Q: A lysine reaches out from a loop of the target, a putative endonuclease from Hymenobacteraceae, toward both chains of an antibody Fv. How does the starting design meet it?

The target sequence is: MASHNYFVYITTNPKRTTLYTGVTNDLPRRLKEHFLNSGNPASFAGKYFCYNLIYYERHTHVEHAIVREKEIKKWNRSKKEELINSFNPFWKFLNLEVEDE

The starting Fv is: VH: EVQLVQSGAEVKKPGASVKVSCKASGYSFTDDYMYWVRQAPGQGLEWIGEIDLLVGYLNFNEKFKSRATLTVDTSTSTAYLELSSLRSEDTAVYYCARGFFGEYWGQGTLVTVSS VL: DIQMTQSPSSLSASVGDRVTITCKASQNVYSRLAWFQQKPGKAPKGLIYSASYLQSGVPSRFSGSGSGTDFTLTISSLQPEDFATYYCQQNYGDENTFGQGTKVEIK

Modelled complex:
């Protein structure tokens, strides 16, 4: 396994009011995990319904992805919106684009 | 490219219901967000409600919540707004819009409610 | 719900004028604001999304600015086709809401 794909991503609820920042080496599987937790109000994903992908970025090194994820988590909403707007200006849910059909 | 074509004008009596259709050309609704707006004669725009078919989300302006129904028929790529218990103040042009920021609009459907 | 207040409600201007329309939200809507143009008898047309981004095909004389509660639509040099009514809309709150509109008329 010569190369690695690490993703820093942002998901949201259907109304797009709550933002969740995460990091993973398998974005499609991680999104499926978030979705499966959405029916359980006791789980963090279920409580906030944050399973709709609106932003992602790829990193080849895990340590860069972790630092980036921590950086984004510290941002206020306005700065997170600037990032999302530059990448996904229509705020479309991107789950199907990253999943294998 | 997306085009939205709405059903024709309707004349209704108070207490009746109306069902306005909005047909999208070319593409599936399975990953689309839509909302509905109305505009009374000489008045501004009023948001009625929204539907996000991909995630199964519905939300309404509280003013219409008890009387409005939003549905989609994916086999015909057609969205519907049904408004029941019509009153004269429901006389308006009704629009469908596609996209979270209203990227595409239907041509509008005039609904007239008169006794 | 979040109320949107536009100023002015109408204005008269000449071709070539710089026109500024403001929109104030009753609560923080961040950048979740759009501007629409509507001509008589026509559906609204999107101009600006996310406060400052131009919709495809919109002339560069249109610009949007602001965040939070105070937003501005600017037409840098008014053209004959720009005489219309303009609406702002927020889509951050539980319900989406429009401003009351600003009618731009020929002087």
């Amino acid at each position: 396994m010569a190369s690695h794909n690490y993703f820093v991503y942002i998901t949201t609820n259907p109304k797009r009011t709550t933002l969740y920042t995460g990091v993973t080496n398998d974005l499609p599987r991680r999104l499926k995990e978030h979705f499966l937790n959405s029916g359980n109000p006791a789980s963090f994903a279920g409580k906030y319904f944050c399973y709709n992908l609106i932003y992602y970025e790829r990193h080849t090194h895990v340590e860069h992805a972790i630092v980036r994820e921590k950086e984004i988590k510290k941002w206020n909403r306005s700065k997170k919106e600037e990032l999302i707007n530059s990448f996904n200006p229509f705020w479309k849910f991107l789950n199907l684009e990253v999943e294998d059909e | 490219e997306v085009q939205l074509v709405q059903s024709g004008a309707e004349v209704k009596k108070p207490g009746a219901s109306v069902k306005v259709s909005c047909k999208a050309s070319g593409y599936s609704f399975t990953d689309d967000y839509m909302y509905w707006v109305r505009q009374a004669p000489g008045q501004g725009l009023e948001w009625i409600g929204e539907i996000d078919l991909l995630v199964g989300y519905l939300n309404f302006n509280e003013k219409f919540k008890s009387r409005a129904t939003l549905t989609v028929d994916t086999s015909t790529s057609t969205a519907y707004l049904e408004l029941s218990s019509l009153r004269s103040e429901d006389t308006a042009v009704y629009y469908c819009a596609r996209g979270f920021f209203g990227e595409y609009w239907g041509q509008g459907t005039l609904v007239t409610v008169s006794s | 719900d979040i109320q949107m207040t536009q100023s002015p409600s109408s204005l008269s201007a000449s071709v070539g004028d710089r026109v500024t329309i403001t929109c104030k939200a009753s609560q923080n809507v961040y950048s979740r604001l759009a501007w629409f143009q509507q001509k008589p008898g026509k559906a609204p047309k999107g101009l600006i999304y996310s406060a400052s981004y131009l919709q495809s095909g919109v002339p560069s004389r249109f610009s949007g600015s602001g965040s939070g509660t105070d937003f501005t639509l600017t037409i840098s040099s008014l053209q004959p086709e720009d005489f219309a009514t303009y609406y702002c809309q927020q889509n951050y709150g539980d319900e989406n809401t429009f401003g009351q509109g600003t009618k731009v008329e020929i002087k």

A: All structures here are predicted, and every verdict on binding is computed from their interfaces, not measured. With each chain numbered sequentially, that lysine is target Lys15. It forms a salt bridge with heavy-chain Glu50 and hydrogen bonds with light-chain CDR-L3. This Fv is the first template, the running best on which edits are made.

Q: What does light-chain Arg32→Leu do?

A: The design ranks lower. In CDR-L1, the arginine hydrogen-bonds to the backbone of target Lys15 and Arg16, despite the like charge of target Arg77 nearby. With leucine, the Fv cannot be placed reliably, perhaps because a hydrocarbon side chain cannot supply those bonds.

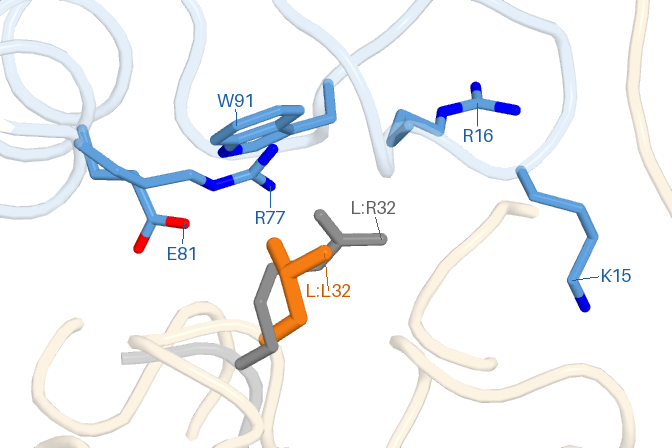
Light-chain Arg32→Leu, old side chain gray and new orange, with target Lys15, Arg16 and Arg77 in blue. The close-ups each come from a single predicted structure, whose polar contacts are dashed; the text follows the consensus of the predictions, so the two can differ.

Q: And heavy-chain Leu54→Phe, in CDR-H2?

A: It ranks about level, so the template stays. Leucine rests against target Phe93. The ring also reaches target Asn95 and Leu96, and heavy-chain Asp31 gains contact with that leucine, but the wider footprint brings no predicted benefit.

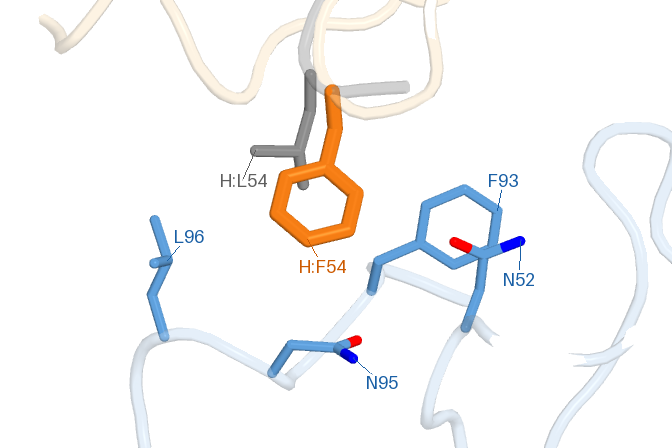
Heavy-chain Leu54→Phe beside target Phe93, Asn95 and Leu96.

Q: What about heavy-chain Asn59→Tyr, Phe100→Lys and Phe101→Tyr with light-chain Asn96→Arg?

A: That is a far poorer predicted binder, with no dependable pose. In the template, the CDR-H3 phenylalanines cover target Arg16, Phe90 and Trp91, while Asn96 hydrogen-bonds to target Lys15 and Asn59 grazes it. New positive charges beside this basic loop may be repelled, though no edit is isolated.

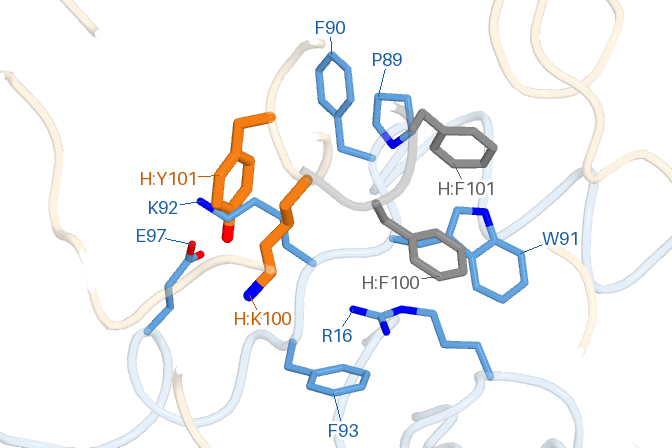
Heavy-chain Phe100→Lys and Phe101→Tyr, overlaid on the template's pose, with target Arg16, Phe90 and Trp91.

Q: How does light-chain Asp94→Glu fare?

A: The ranking is essentially unchanged, and aspartate stays. Its backbone hydrogen-bonds to target Lys15, whereas glutamate only brushes that residue. Keeping a negative charge nearby may be enough to compensate.

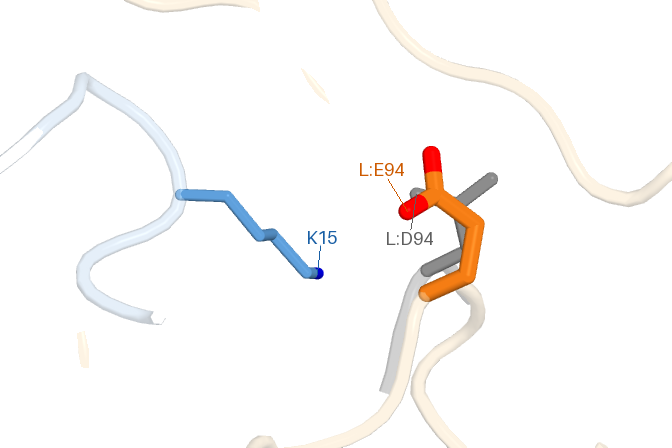
Light-chain Asp94→Glu next to target Lys15.

Q: And light-chain Tyr49→Met with Ser50→Arg?

A: This design ties roughly with the template and is not kept. At framework position 49, methionine retains tyrosine's contact with target Phe90 but loses target Pro89. Arginine, where serine hardly reached, lies against target Asn85 and Pro89 and hydrogen-bonds to the proline's backbone. Light-chain Tyr53 meanwhile leaves target Asn85, so gains and losses may cancel.

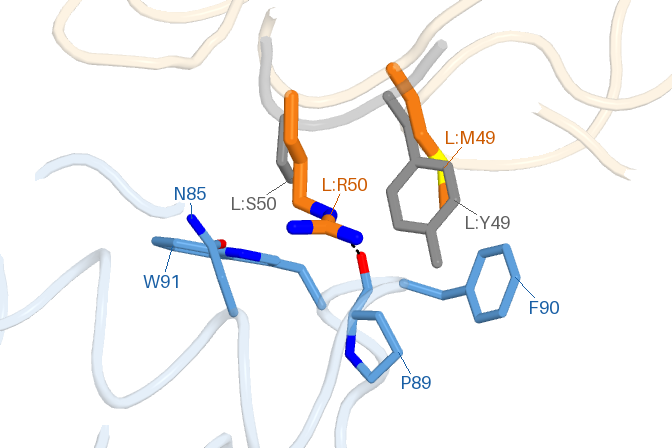
Light-chain Tyr49→Met and Ser50→Arg with target Asn85, Pro89 and Phe90.

Q: What comes of heavy-chain Phe100→Trp with light-chain Tyr30→Leu?

A: It ranks far lower, and its placement is uncertain. Phe100 sits against target Arg16 and Trp91, and Tyr30 against the target helix at Arg77 and Glu81. Tryptophan may crowd the first site, or leucine may cover the second poorly.

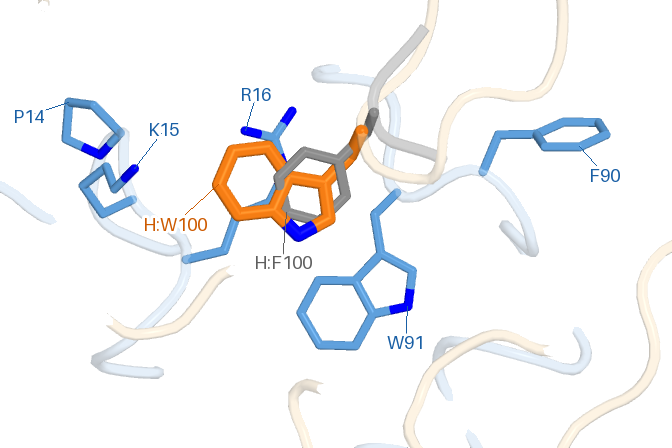
Heavy-chain Phe100→Trp near target Arg16 and Trp91.

Q: Suppose the light chain takes Tyr30→Asp and Tyr49→Leu?

A: The result is a much poorer predicted binder, without a settled pose. Aspartate might complement target Arg77, but it also faces target Glu81 and lacks tyrosine's broad surface. Leucine removes the ring lying on target Pro89 and Phe90. Either could contribute.

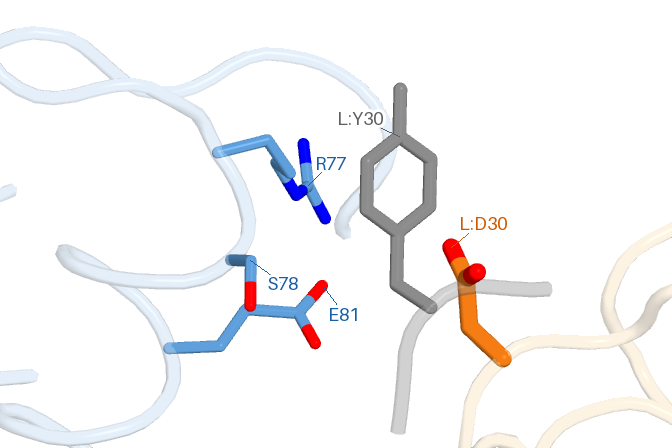
Light-chain Tyr30→Asp beside target Arg77, Ser78 and Glu81.

Q: What about heavy-chain Asp52→Trp and Phe100→Asp with light-chain Tyr30→His and Gly93→Glu?

A: Together they rank far lower and leave the docking unresolved. They remove the acid paired with target Arg16, strip a ring from target Trp91 and alter the helix contact. The glycine, whose backbone bonds to target Lys15, may also have little room for a side chain.

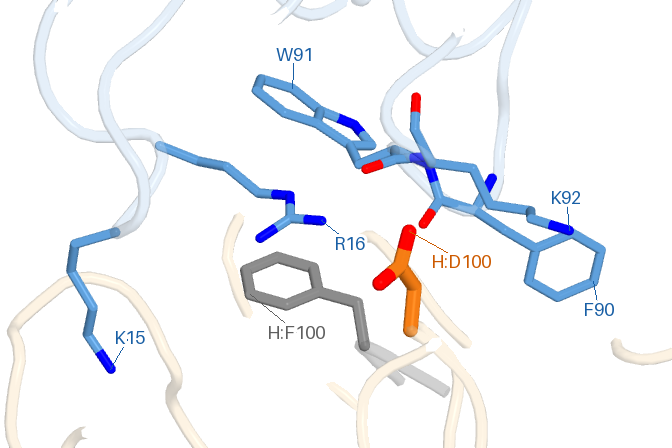
Heavy-chain Phe100→Asp, overlaid on the template's pose, with target Arg16 and Trp91.

Q: And light-chain Tyr53→Val with Asn96→Arg?

A: Predicted binding is far poorer, with no trustworthy pose. Valine has less reach than the tyrosine touching target Asn85, and arginine puts a positive charge where asparagine bonds to target Lys15. Both designs carrying Arg96 fall sharply, which suggests repulsion without proving it.

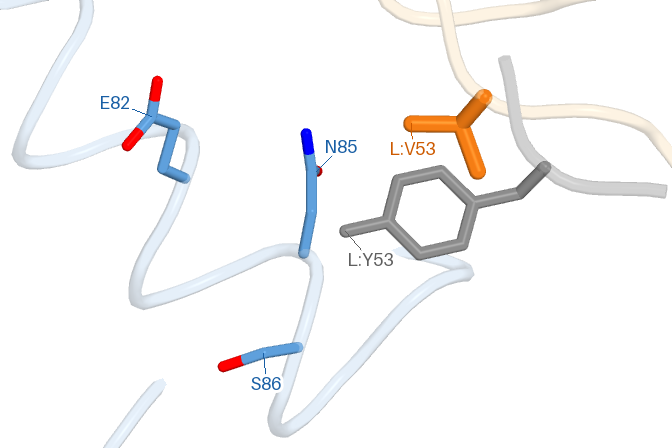
Light-chain Tyr53→Val near target Glu82, Asn85 and Ser86.

Q: How do heavy-chain Tyr33→Gln and Phe101→Arg fare with light-chain Tyr30→Met and Arg32→Met?

A: The design ranks much lower and finds no clear orientation. Tyr33 only skims target Arg16, but the other edits remove aromatic packing on target Phe90 and Trp91, the ring against the helix, and Arg32's bonds to the loop backbone. Those losses seem the likelier causes.

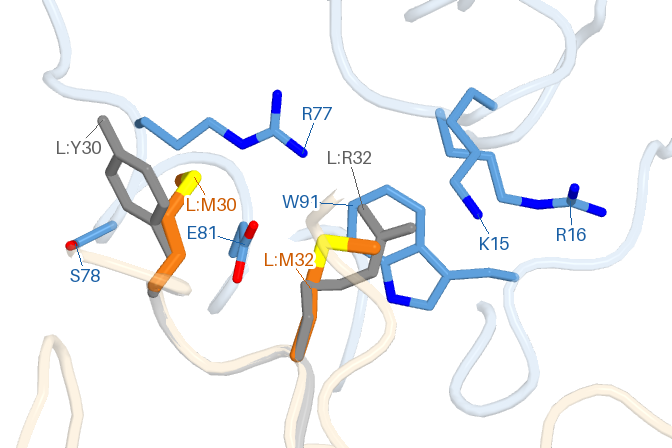
Light-chain Arg32→Met and Tyr30→Met, overlaid on the template's pose, with target Arg16, Arg77 and Glu81.

Q: What does light-chain Tyr49→Phe do?

A: It ranks higher and becomes the template. Tyrosine contacts target Pro89 and Phe90, while phenylalanine here contacts only Phe90. Dropping the hydroxyl while keeping the ring may suit this nonpolar patch, but the contacts alone do not explain the gain.

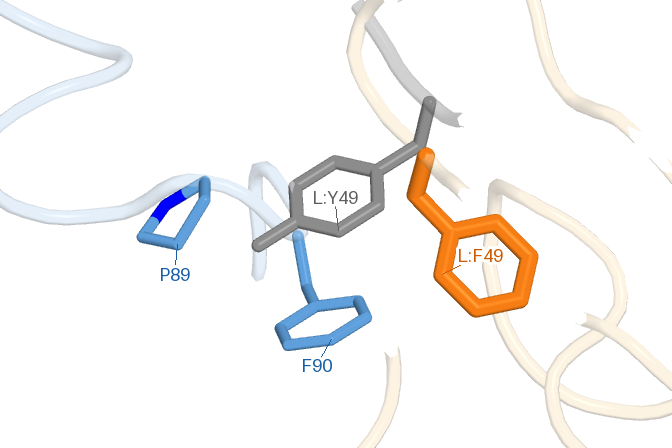
Light-chain Tyr49→Phe with target Pro89 and Phe90.

Q: And heavy-chain Asp31→Ser, Tyr33→Gln, Asp52→Glu and Phe100→Leu?

A: This is a better predicted binder, and all four edits enter the template. The longer Glu52 preserves the salt bridge to target Arg16 and reaches target Phe93. Leu100 meets target Arg16 and Trp91, where phenylalanine in the preceding template meets just Arg16. Positions 31 and 33 have marginal contact at most, before and after.

Elsewhere, heavy-chain Asp32 gains packing and a salt bridge with target Lys92, although heavy-chain Arg98 now sits near that like charge and light-chain Arg32 loses its packing against target Arg16. No single edit can take the credit.

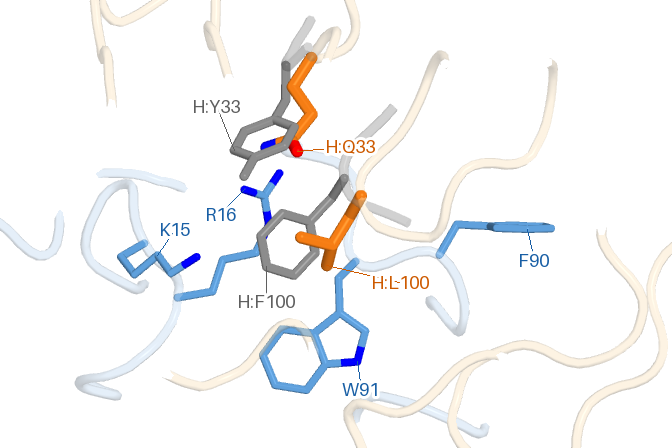
Heavy-chain Phe100→Leu and Tyr33→Gln near target Lys15, Arg16 and Trp91.

Q: What follows from light-chain Arg32→Gln with Phe49→Tyr?

A: The pair ranks far lower. Glutamine still touches target Trp91, but bonds to target Glu81 instead of the backbone of Lys15 and Arg16. Tyrosine keeps the template's contacts with target Pro89 and Phe90. The lost backbone bonds probably matter, though undoing the earlier gain at position 49 may contribute.

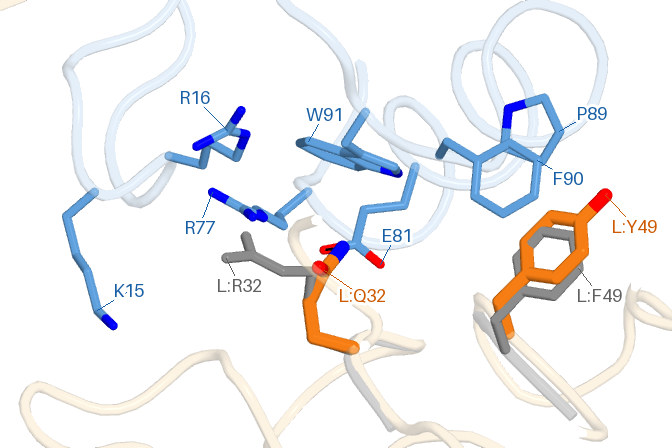
Light-chain Arg32→Gln and Phe49→Tyr with target Lys15, Arg16, Glu81 and Phe90.

Q: What about heavy-chain Tyr57→His with light-chain Arg32→Tyr, Gly93→Leu and Asn96→Asp?

A: They give a far poorer predicted binder whose pose is in doubt. In the template, Tyr57 leans on target Pro14 and Lys15, and the other three positions hydrogen-bond to that lysine. Even a complementary aspartate apparently cannot offset so much change around it.

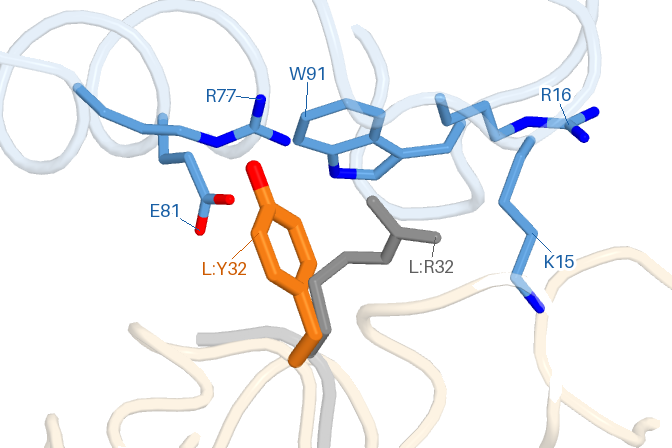
Light-chain Arg32→Tyr, overlaid on the template's pose, with target Lys15, Arg16 and Trp91.

Q: And heavy-chain Glu52→Phe, Tyr57→Glu and Leu100→Trp with light-chain Arg32→Tyr?

A: This ranks far lower, with no reliable placement. Target Arg16 loses its acidic partner, and bulky rings replace the leucine beside it and the arginine bonded to its backbone. Target Pro14 also loses its tyrosine cover. Crowding and lost polar pairing are both plausible.

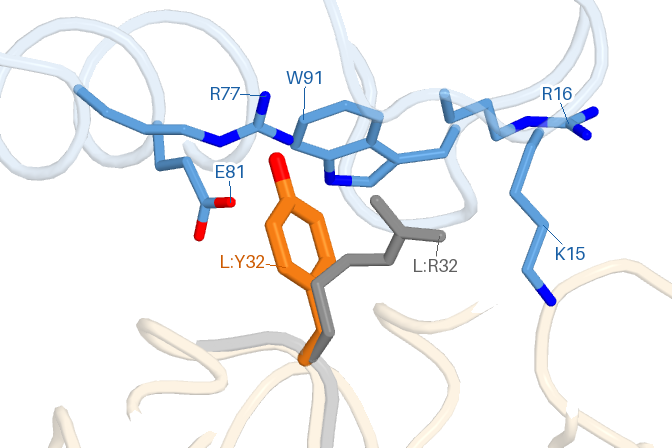
Light-chain Arg32→Tyr, superimposed on the template's pose, near target Arg16, Arg77 and Glu81.

Q: How does heavy-chain Glu103→Met with light-chain Tyr53→Phe compare?

A: It ranks higher, and both edits join the template. Glutamate lies against target Phe90 and pairs with target Lys92, whereas methionine merely grazes Phe90. Phenylalanine stays on target Asn85 and Pro89 without tyrosine's bond to the Asn85 backbone.

Heavy-chain Leu54 takes over from Val55 against target Phe93, while heavy-chain Asp32 loses its salt bridge and heavy-chain Tyr57 its contact with target Lys15. With mostly losses, the contacts leave this improvement unexplained.

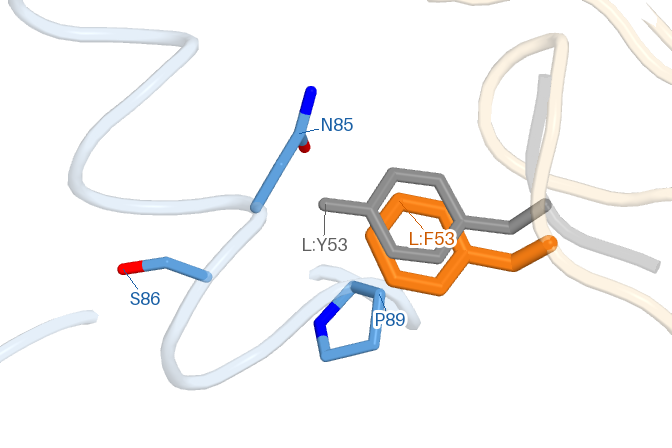
Light-chain Tyr53→Phe beside target Asn85, Ser86 and Pro89.

Q: What does heavy-chain Thr30→Ile do?

A: The ranking holds about steady, so threonine remains. It has no consistent target contact, and isoleucine reaches target Leu96. As with heavy-chain Phe54, extra packing there seems to add little.

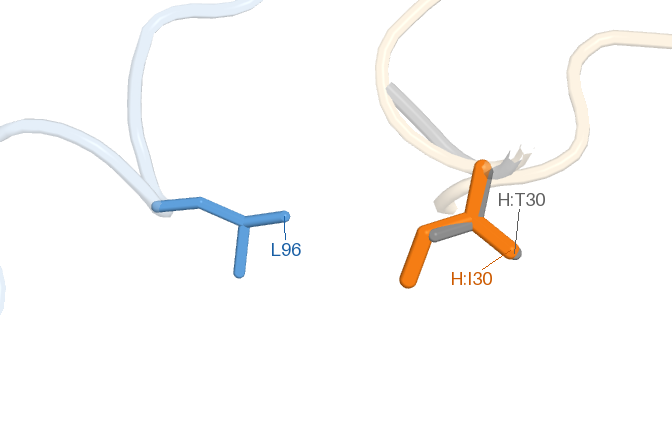
Heavy-chain Thr30→Ile next to target Leu96.

Q: Which design is best overall?

A: It carries heavy-chain Ser31, Gln33, Glu52, Leu100 and Met103 with light-chain Phe49 and Phe53. It ranks far higher than the start, and its interface is predicted with confidence.

Its sequence is: VH: EVQLVQSGAEVKKPGASVKVSCKASGYSFTSDQMYWVRQAPGQGLEWIGEIELLVGYLNFNEKFKSRATLTVDTSTSTAYLELSSLRSEDTAVYYCARGLFGMYWGQGTLVTVSS VL: DIQMTQSPSSLSASVGDRVTITCKASQNVYSRLAWFQQKPGKAPKGLIFSASFLQSGVPSRFSGSGSGTDFTLTISSLQPEDFATYYCQQNYGDENTFGQGTKVEIK

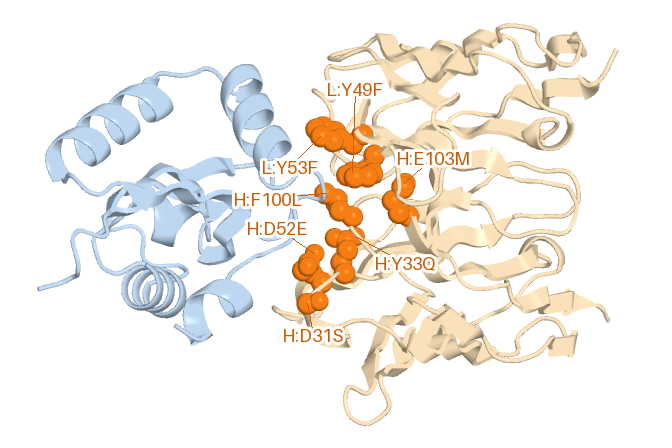
The whole final complex, target pale blue and binder pale orange, with side chains that differ from the start as orange spheres.

Q: What does this target want from a binder?

A: The predictions favor acids at heavy-chain 50 and 52 to pair with target Lys15 and Arg16, supported by hydrogen bonds from light-chain Arg32, Gly93 and Asn96. They favor nonpolar cover over target Pro89, Phe90 and Trp91, from heavy-chain Leu100 and Phe101 and light-chain Phe49 and Phe53, though only Phe49's benefit is isolated. Light-chain Tyr30 and Ser31 meet the helix, while heavy-chain Leu54, Val55 and Tyr57 cover target Phe93 and Pro14.

They disfavor replacing light-chain Arg32. Combined edits also caution against arginine at light-chain 96, tryptophan or a charge at heavy-chain 100, and losing light-chain Tyr30. Extra bulk toward target Leu96 offers no clear predicted gain.